# Designing a minibinder for a viral endodeoxyribonuclease

How can a small helical protein cover a surface where greasy side chains lie among acids, bases and exposed backbone? Burying the greasy parts is favorable, but polar groups stripped of water need new partners. This is the problem posed by our target, a putative crossover junction endodeoxyribonuclease from Prokaryotic dsDNA virus sp.

Target sequence: MSKVLRIDCPVVVLIPRKTKEPKKFRVNLNYTNNAHYLEYNKAKKLFKDMVEQILKDTGQDHIKFTKPVDVTAKLYKQSRRRSDKHNFIAANTKFLYDALTELGVLIDDNDDYVKMEVLHETEVDKDNPRVSYVFTERDEV

Starting binder, 71 residues: QSLLAELMELIRQMHKNPSSEEWQKKLQAKAKKAKKLKDPKERKKMLRIIREIRKSFSFLARNARRIKEQQ

Co-folded model of the target and the binder:
Amino acid sequence: MSKVLRIDCPVVVLIPRKTKEPKKFRVNLNYTNNAHYLEYNKAKKLFKDMVEQILKDTGQDHIKFTKPVDVTAKLYKQSRRRSDKHNFIAANTKFLYDALTELGVLIDDNDDYVKMEVLHETEVDKDNPRVSYVFTERDEV
Amino acid sequence: QSLLAELMELIRQMHKNPSSEEWQKKLQAKAKKAKKLKDPKERKKMLRIIREIRKSFSFLARNARRIKEQQ
């Protein structure tokens, strides 16, 4: 059985500030395309820190993919409001792939190492908005 | 050190160890402190921040448990 990694990622990063209330950084393209680069980089760092700890807490921190992977992603929205799932998943996936590459879980996130990417039908989960991922290592090259 | 500054430091600690049950106790202590603030505007602001912190981090433990059970 090939290696499998399962992770649920937040759709918001809460950025602490020195003299103001914390900033809600929304991990979607509409927000990230307009974010100041320092805020964007801080959010990515905090997202990576959470990913690392989530992997430890789920007993997955020793998984290292040495072969290409297939990835599924499913967005859980906080409401039935119409939204473009690509804006959420694309931004979230970029944060996650960068984090996993920096943590050594993925060798790289290019076409050689990430093969099939599947976006599931969205679902509503008002109290737990997230993007849920499954990474499956291929048995063959 | 203001309550706001204490909450910002707690957020920094929670990012580095978001599943720790100890943060829930620390956050509850901050909520009790916030409820004693005499200025109603400041009290509402601090309690709102505390709700946002709780919301932002509470899902991590729930989702981690679900994933462990699937293993």

All structures and binding changes here come from computed predictions of each variant's interface, not from measurements. Residues belong to the binder unless marked as the target's.

Design 1. What does L4R do in helix 1? Prediction: binding is essentially unchanged. Leucine rests against target K20, whereas arginine only grazes target K18, K20 and E21. The leucine contact seems dispensable, and the starting design stays.

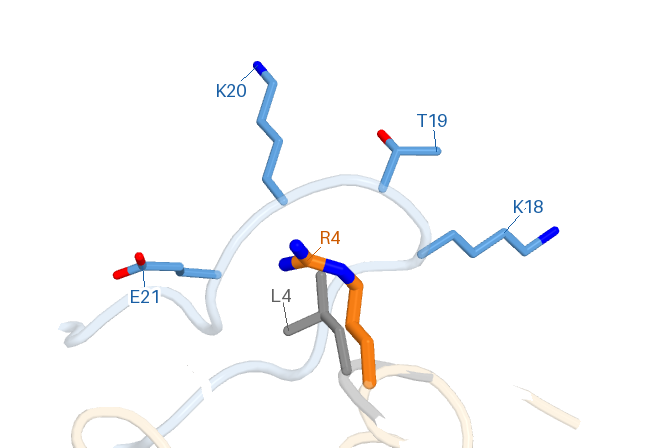
L4R beside target K18, K20 and E21, with the old side chain gray, the new one orange and target residues blue. The close-ups each come from a single predicted structure, whose polar contacts are dashed; the text goes by what most predictions agree on, which may be fewer bonds.

Design 2. How does M8Q, a polar replacement in helix 1, fare? Prediction: binding holds steady. Glutamine keeps methionine's contacts with target P16, R17 and P22 and adds hydrogen bonds to the target backbone at R17 and K20. These may only repay the cost of shedding water, and M8 stays.

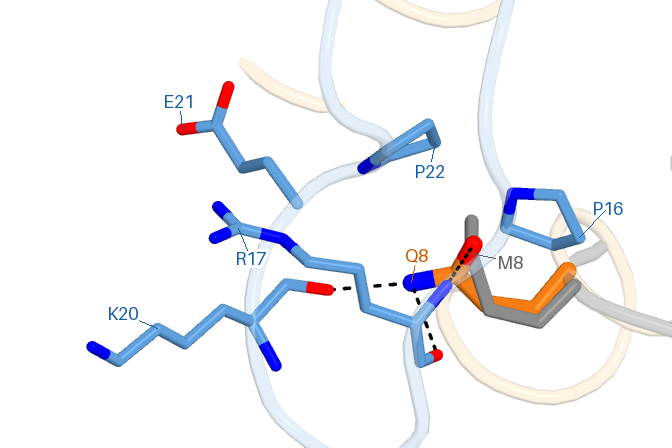
M8Q beside target P16, R17, K20 and P22.

Design 3. What about H15E+E52K, in helices 1 and 3? Prediction: the pair impairs binding. E15 retains histidine's hydrogen bond to the target L14 backbone but puts a charge against nonpolar target L46 and M50. Position 52 switches its salt bridge from target K24 to target E21. Either replacement could be responsible, and neither is kept.

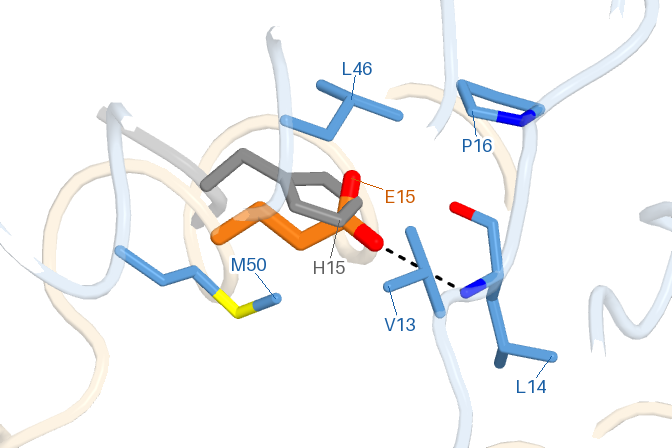
H15E beside target L14, L46 and M50.

Design 4. What follows from L60E+A64G in helix 3? Prediction: binding is about the same. E60 largely loses leucine's contact with target I54, and G64 gives up alanine's light touch on target D57 and T58. New contacts elsewhere, including F57 against target M50, may compensate. The start remains the best design so far.

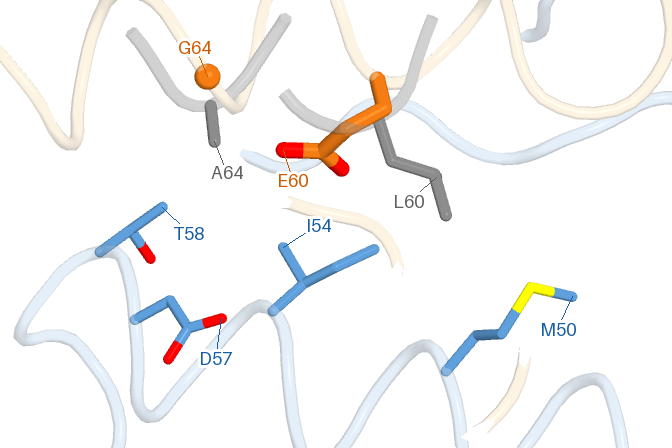
L60E+A64G beside target I54, D57 and T58.

Design 5. How about H15Q+S19T, in helix 1 and the following loop? Prediction: together they improve binding. Q15 preserves histidine's contacts. T19 keeps serine's hydrogen bond to target D57 and now nestles against target I54 and D57. Threonine's extra methyl group is a plausible cause, though neither replacement is tested alone. Both are carried forward.

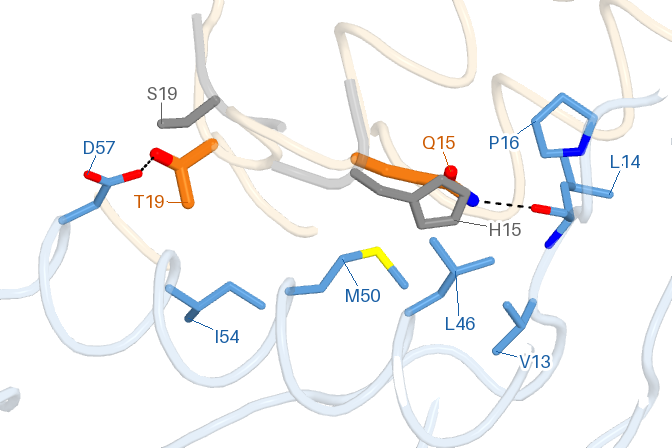
H15Q+S19T beside target L14, L46, M50, I54 and D57.

Design 6. On this new background, what does R62E do in helix 3? Prediction: the charge reversal leaves binding much as it is. Arginine by now only brushes target N128, and glutamate finds no lasting partner, so there is probably little to lose. R62 stays.

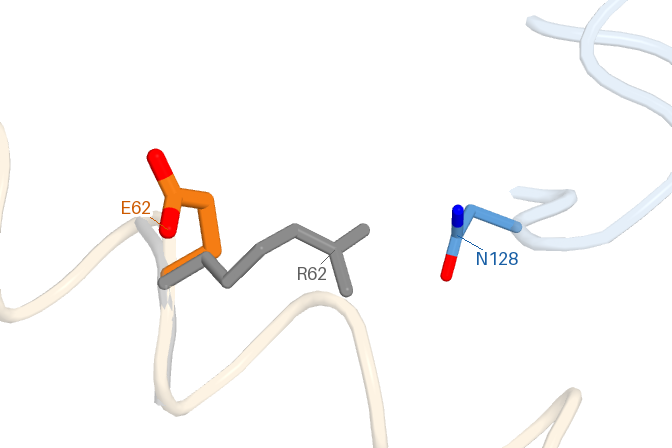
R62E beside target N128.

Design 7. What happens with S56G in helix 3? Prediction: binding hardly changes. Serine skims target P10, V12 and L14, and glycine skims only the proline. Such faint contacts apparently contribute little, and the replacement is not adopted.

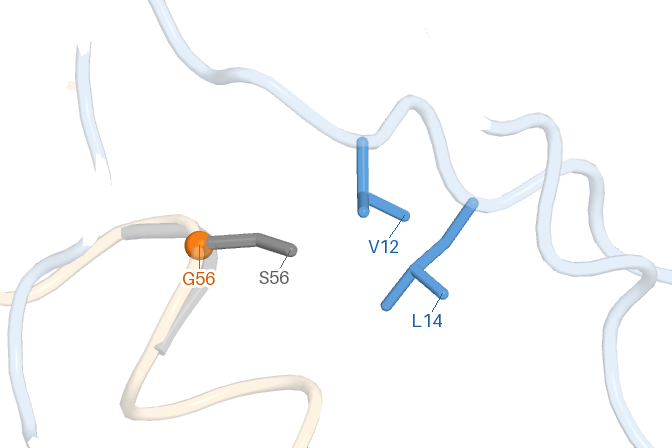
S56G beside target V12 and L14.

Design 8. How does K55Y fare one position earlier? Prediction: it impairs binding and is dropped. Tyrosine lies against target Q78 and P129 but lacks lysine's hydrogen bond to target Q78. Hydrogen bonds from S58 to target N128 and from N63 to target D8 also vanish, suggesting that the ring disturbs how helix 3 sits.

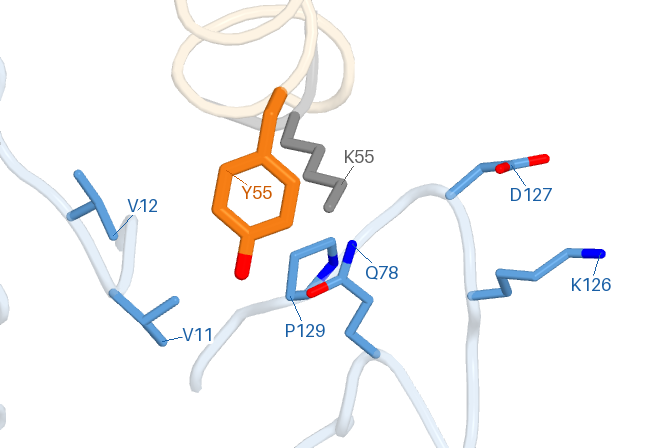
K55Y beside target Q78, D127 and P129.

Design 9. What if its neighbor changes too, in R54Q+K55Y? Prediction: binding is impaired relative to the best design so far, so neither is kept. Position 54 has no stable target contact before or after. Y55 only grazes target Q78 and D127, and S58 again loses its hydrogen bond. Given design 8, tyrosine is the likelier cause.

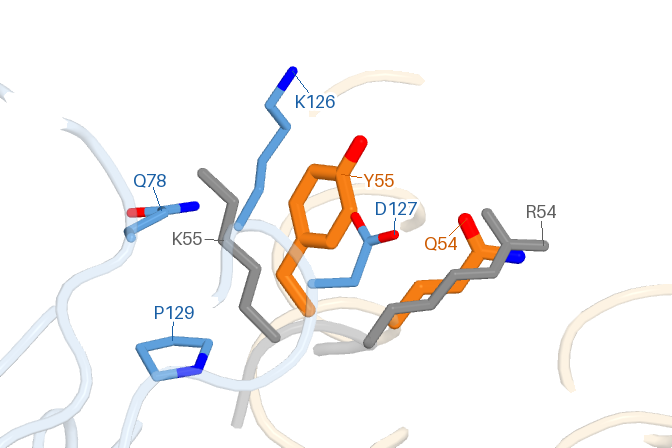
R54Q+K55Y with target Q78, D127 and P129.

Design 10. What does the nonpolar pair R12V+Q15L do in helix 1? Prediction: binding stays level, and the pair is set aside. Valine, like arginine, meets target P16. L15 loses the hydrogen bond to the target L14 backbone but sits against target P16, L46 and M50, so nonpolar contact may substitute for that bond.

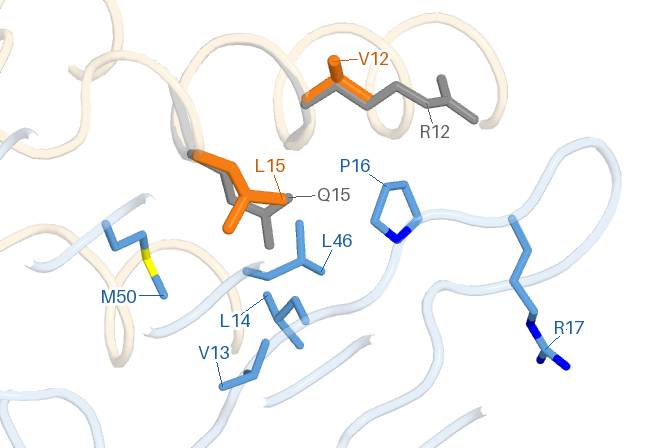
R12V+Q15L beside target L14, P16, L46 and M50.

Design 11. What comes of I49G in helix 3? Prediction: the replacement impairs binding. Isoleucine leans on target E21 and P22, while glycine holds neither. The lost packing probably matters, though glycine may also loosen the helix. I49 stays.

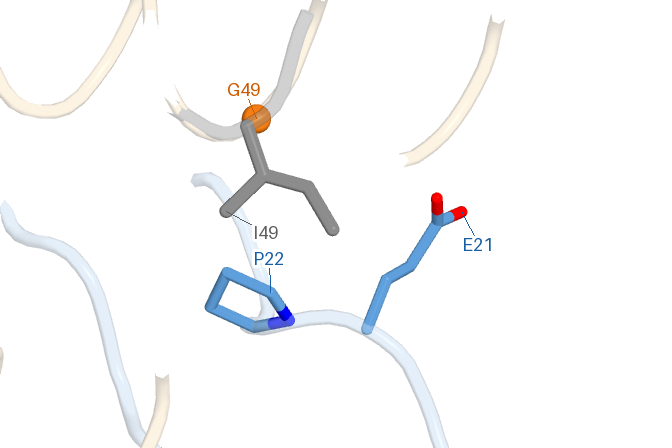
I49G beside target E21 and P22.

Design 12. How about Q15R+R62K, in helices 1 and 3? Prediction: they greatly impair binding and are discarded. R15 still touches target L46 but loses target M50 and the backbone hydrogen bond, while P18 and T19 leave target I54. K62 gives up only a faint contact with target N128. Since position 62 tolerates glutamate, suspicion falls on R15, a long, charged side chain at a nonpolar patch.

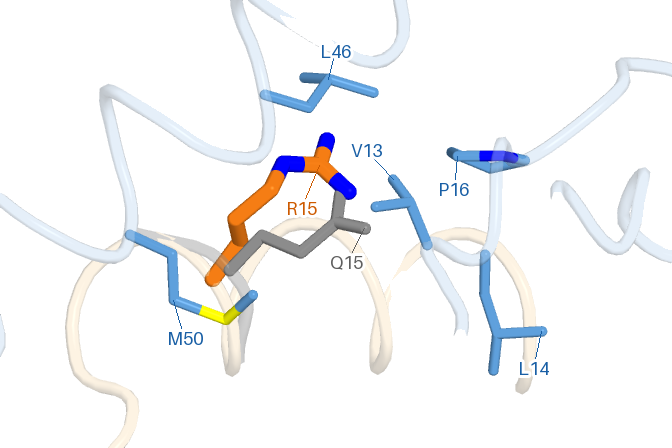
Q15R beside target L14, L46 and M50.

Design 13. What does reversing a charge with R48E do in helix 3? Prediction: binding is practically unaffected. The salt bridge to target E21 disappears, as does K45's contact with that residue. The contacts do not explain this tolerance, although salt bridges open to water often contribute little. R48 is retained.

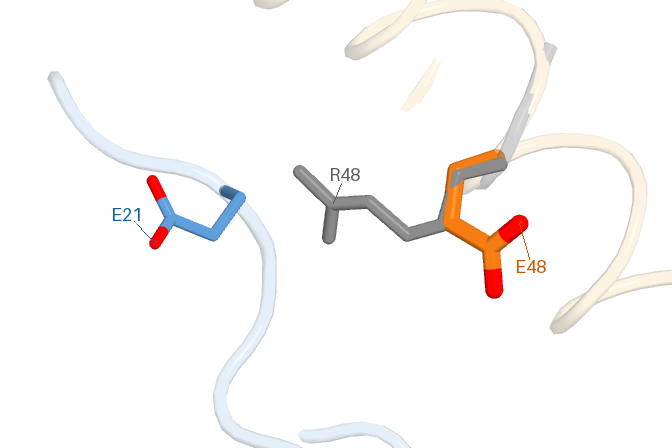
R48E beside target E21.

Design 14. How does F59L fare in helix 3? Prediction: binding is impaired, so F59 stays. Phenylalanine spans target D8, C9, P10, N128 and R130, whereas leucine reaches only target D127 and N128. The broad ring seems to bridge two stretches of the target chain in a way leucine cannot.

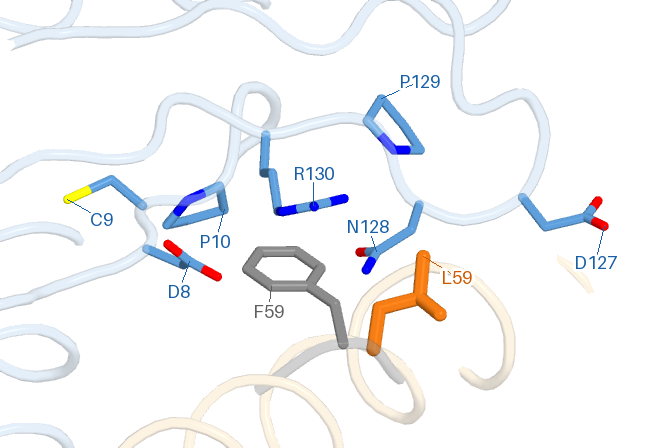
F59L beside target D8, C9, P10, D127, N128 and R130.

Design 15. What happens with Q15Y in helix 1? Prediction: tyrosine improves binding. It keeps glutamine's hydrogen bond to the target L14 backbone and its contacts with target L46 and M50, and adds target V13. E52 and I53 also settle against target L14. An uncharged ring with a hydroxyl plausibly suits both greasy side chains and polar backbone. Y15 joins T19 in the best design so far.

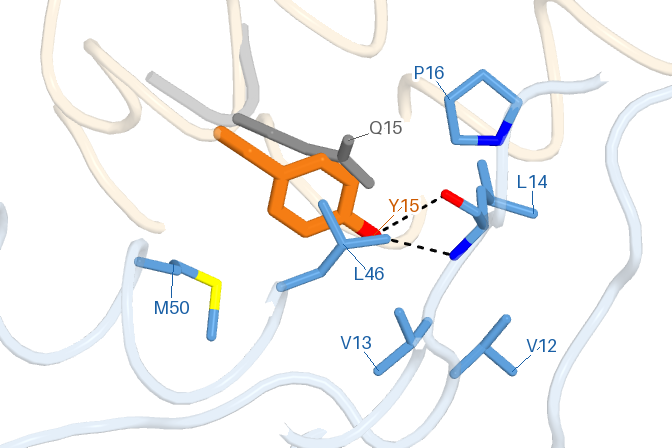
Q15Y beside target V13, L14, L46 and M50.

Design 16. What does Q71R do at the binder's C-terminus? Prediction: there is no appreciable change in binding. Glutamine's hydrogen bond to the target T58 backbone is lost, and arginine forms no stable contact. A bond from a flexible chain end may be worth little. Q71 stays.

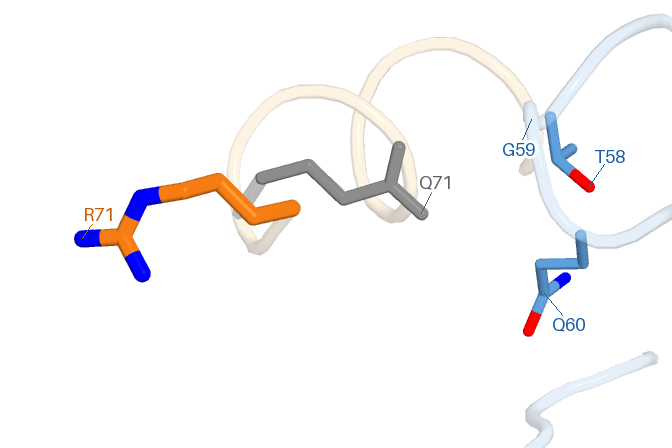
Q71R beside target T58, G59 and Q60.

Design 17. What about I67A, late in helix 3? Prediction: it impairs binding and is not kept. Isoleucine touches target R6 and T58, while alanine reaches only the threonine. Farther away, Y15 loses target V13, and E52 no longer lies against target L14 and K24. Isoleucine's bulk may help seat the whole binder.

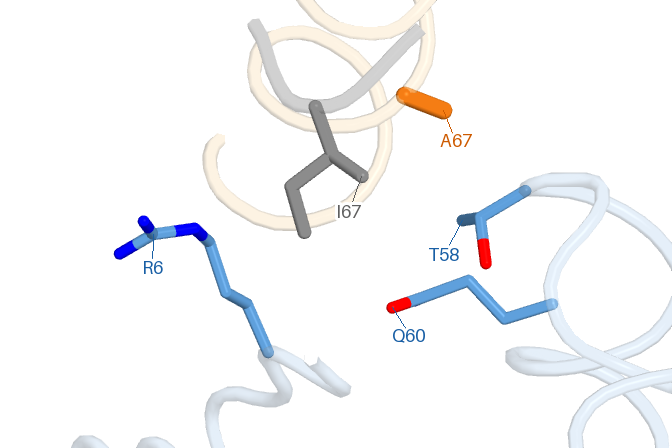
I67A beside target R6, T58 and Q60.

The best design overall is design 15, which differs from the start by H15Y+S19T and is predicted to bind better.

Final sequence: QSLLAELMELIRQMYKNPTSEEWQKKLQAKAKKAKKLKDPKERKKMLRIIREIRKSFSFLARNARRIKEQQ

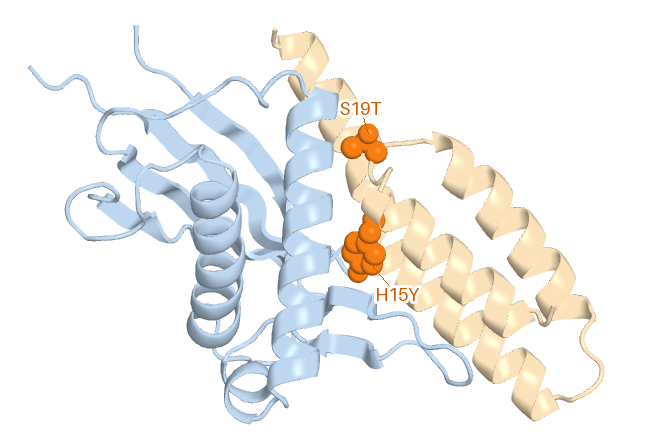
The final complex, with the target pale blue, the binder pale orange and the side chains changed by H15Y+S19T as orange spheres.

What does this target want from a binder? The predictions favor an uncharged side chain at position 15, against target L46 and M50. Tyrosine does best among those tried, reaching target V13 while bonding to the target L14 backbone. Threonine at 19, beside target I54 and D57, accompanies it, though its separate contribution is untested. Along helix 3, the predictions favor substantial nonpolar side chains: I49 against target E21 and P22, aromatic F59 between target P10 and N128, and I67 against target R6 and T58.

The same predictions argue against shrinking those three residues, against tyrosine in place of K55, and probably against either charge at 15, which is tested only in pairs. Replacements at 4, 8, 48, 56, 62 and 71 make little predicted difference, even where they add hydrogen bonds or remove a salt bridge.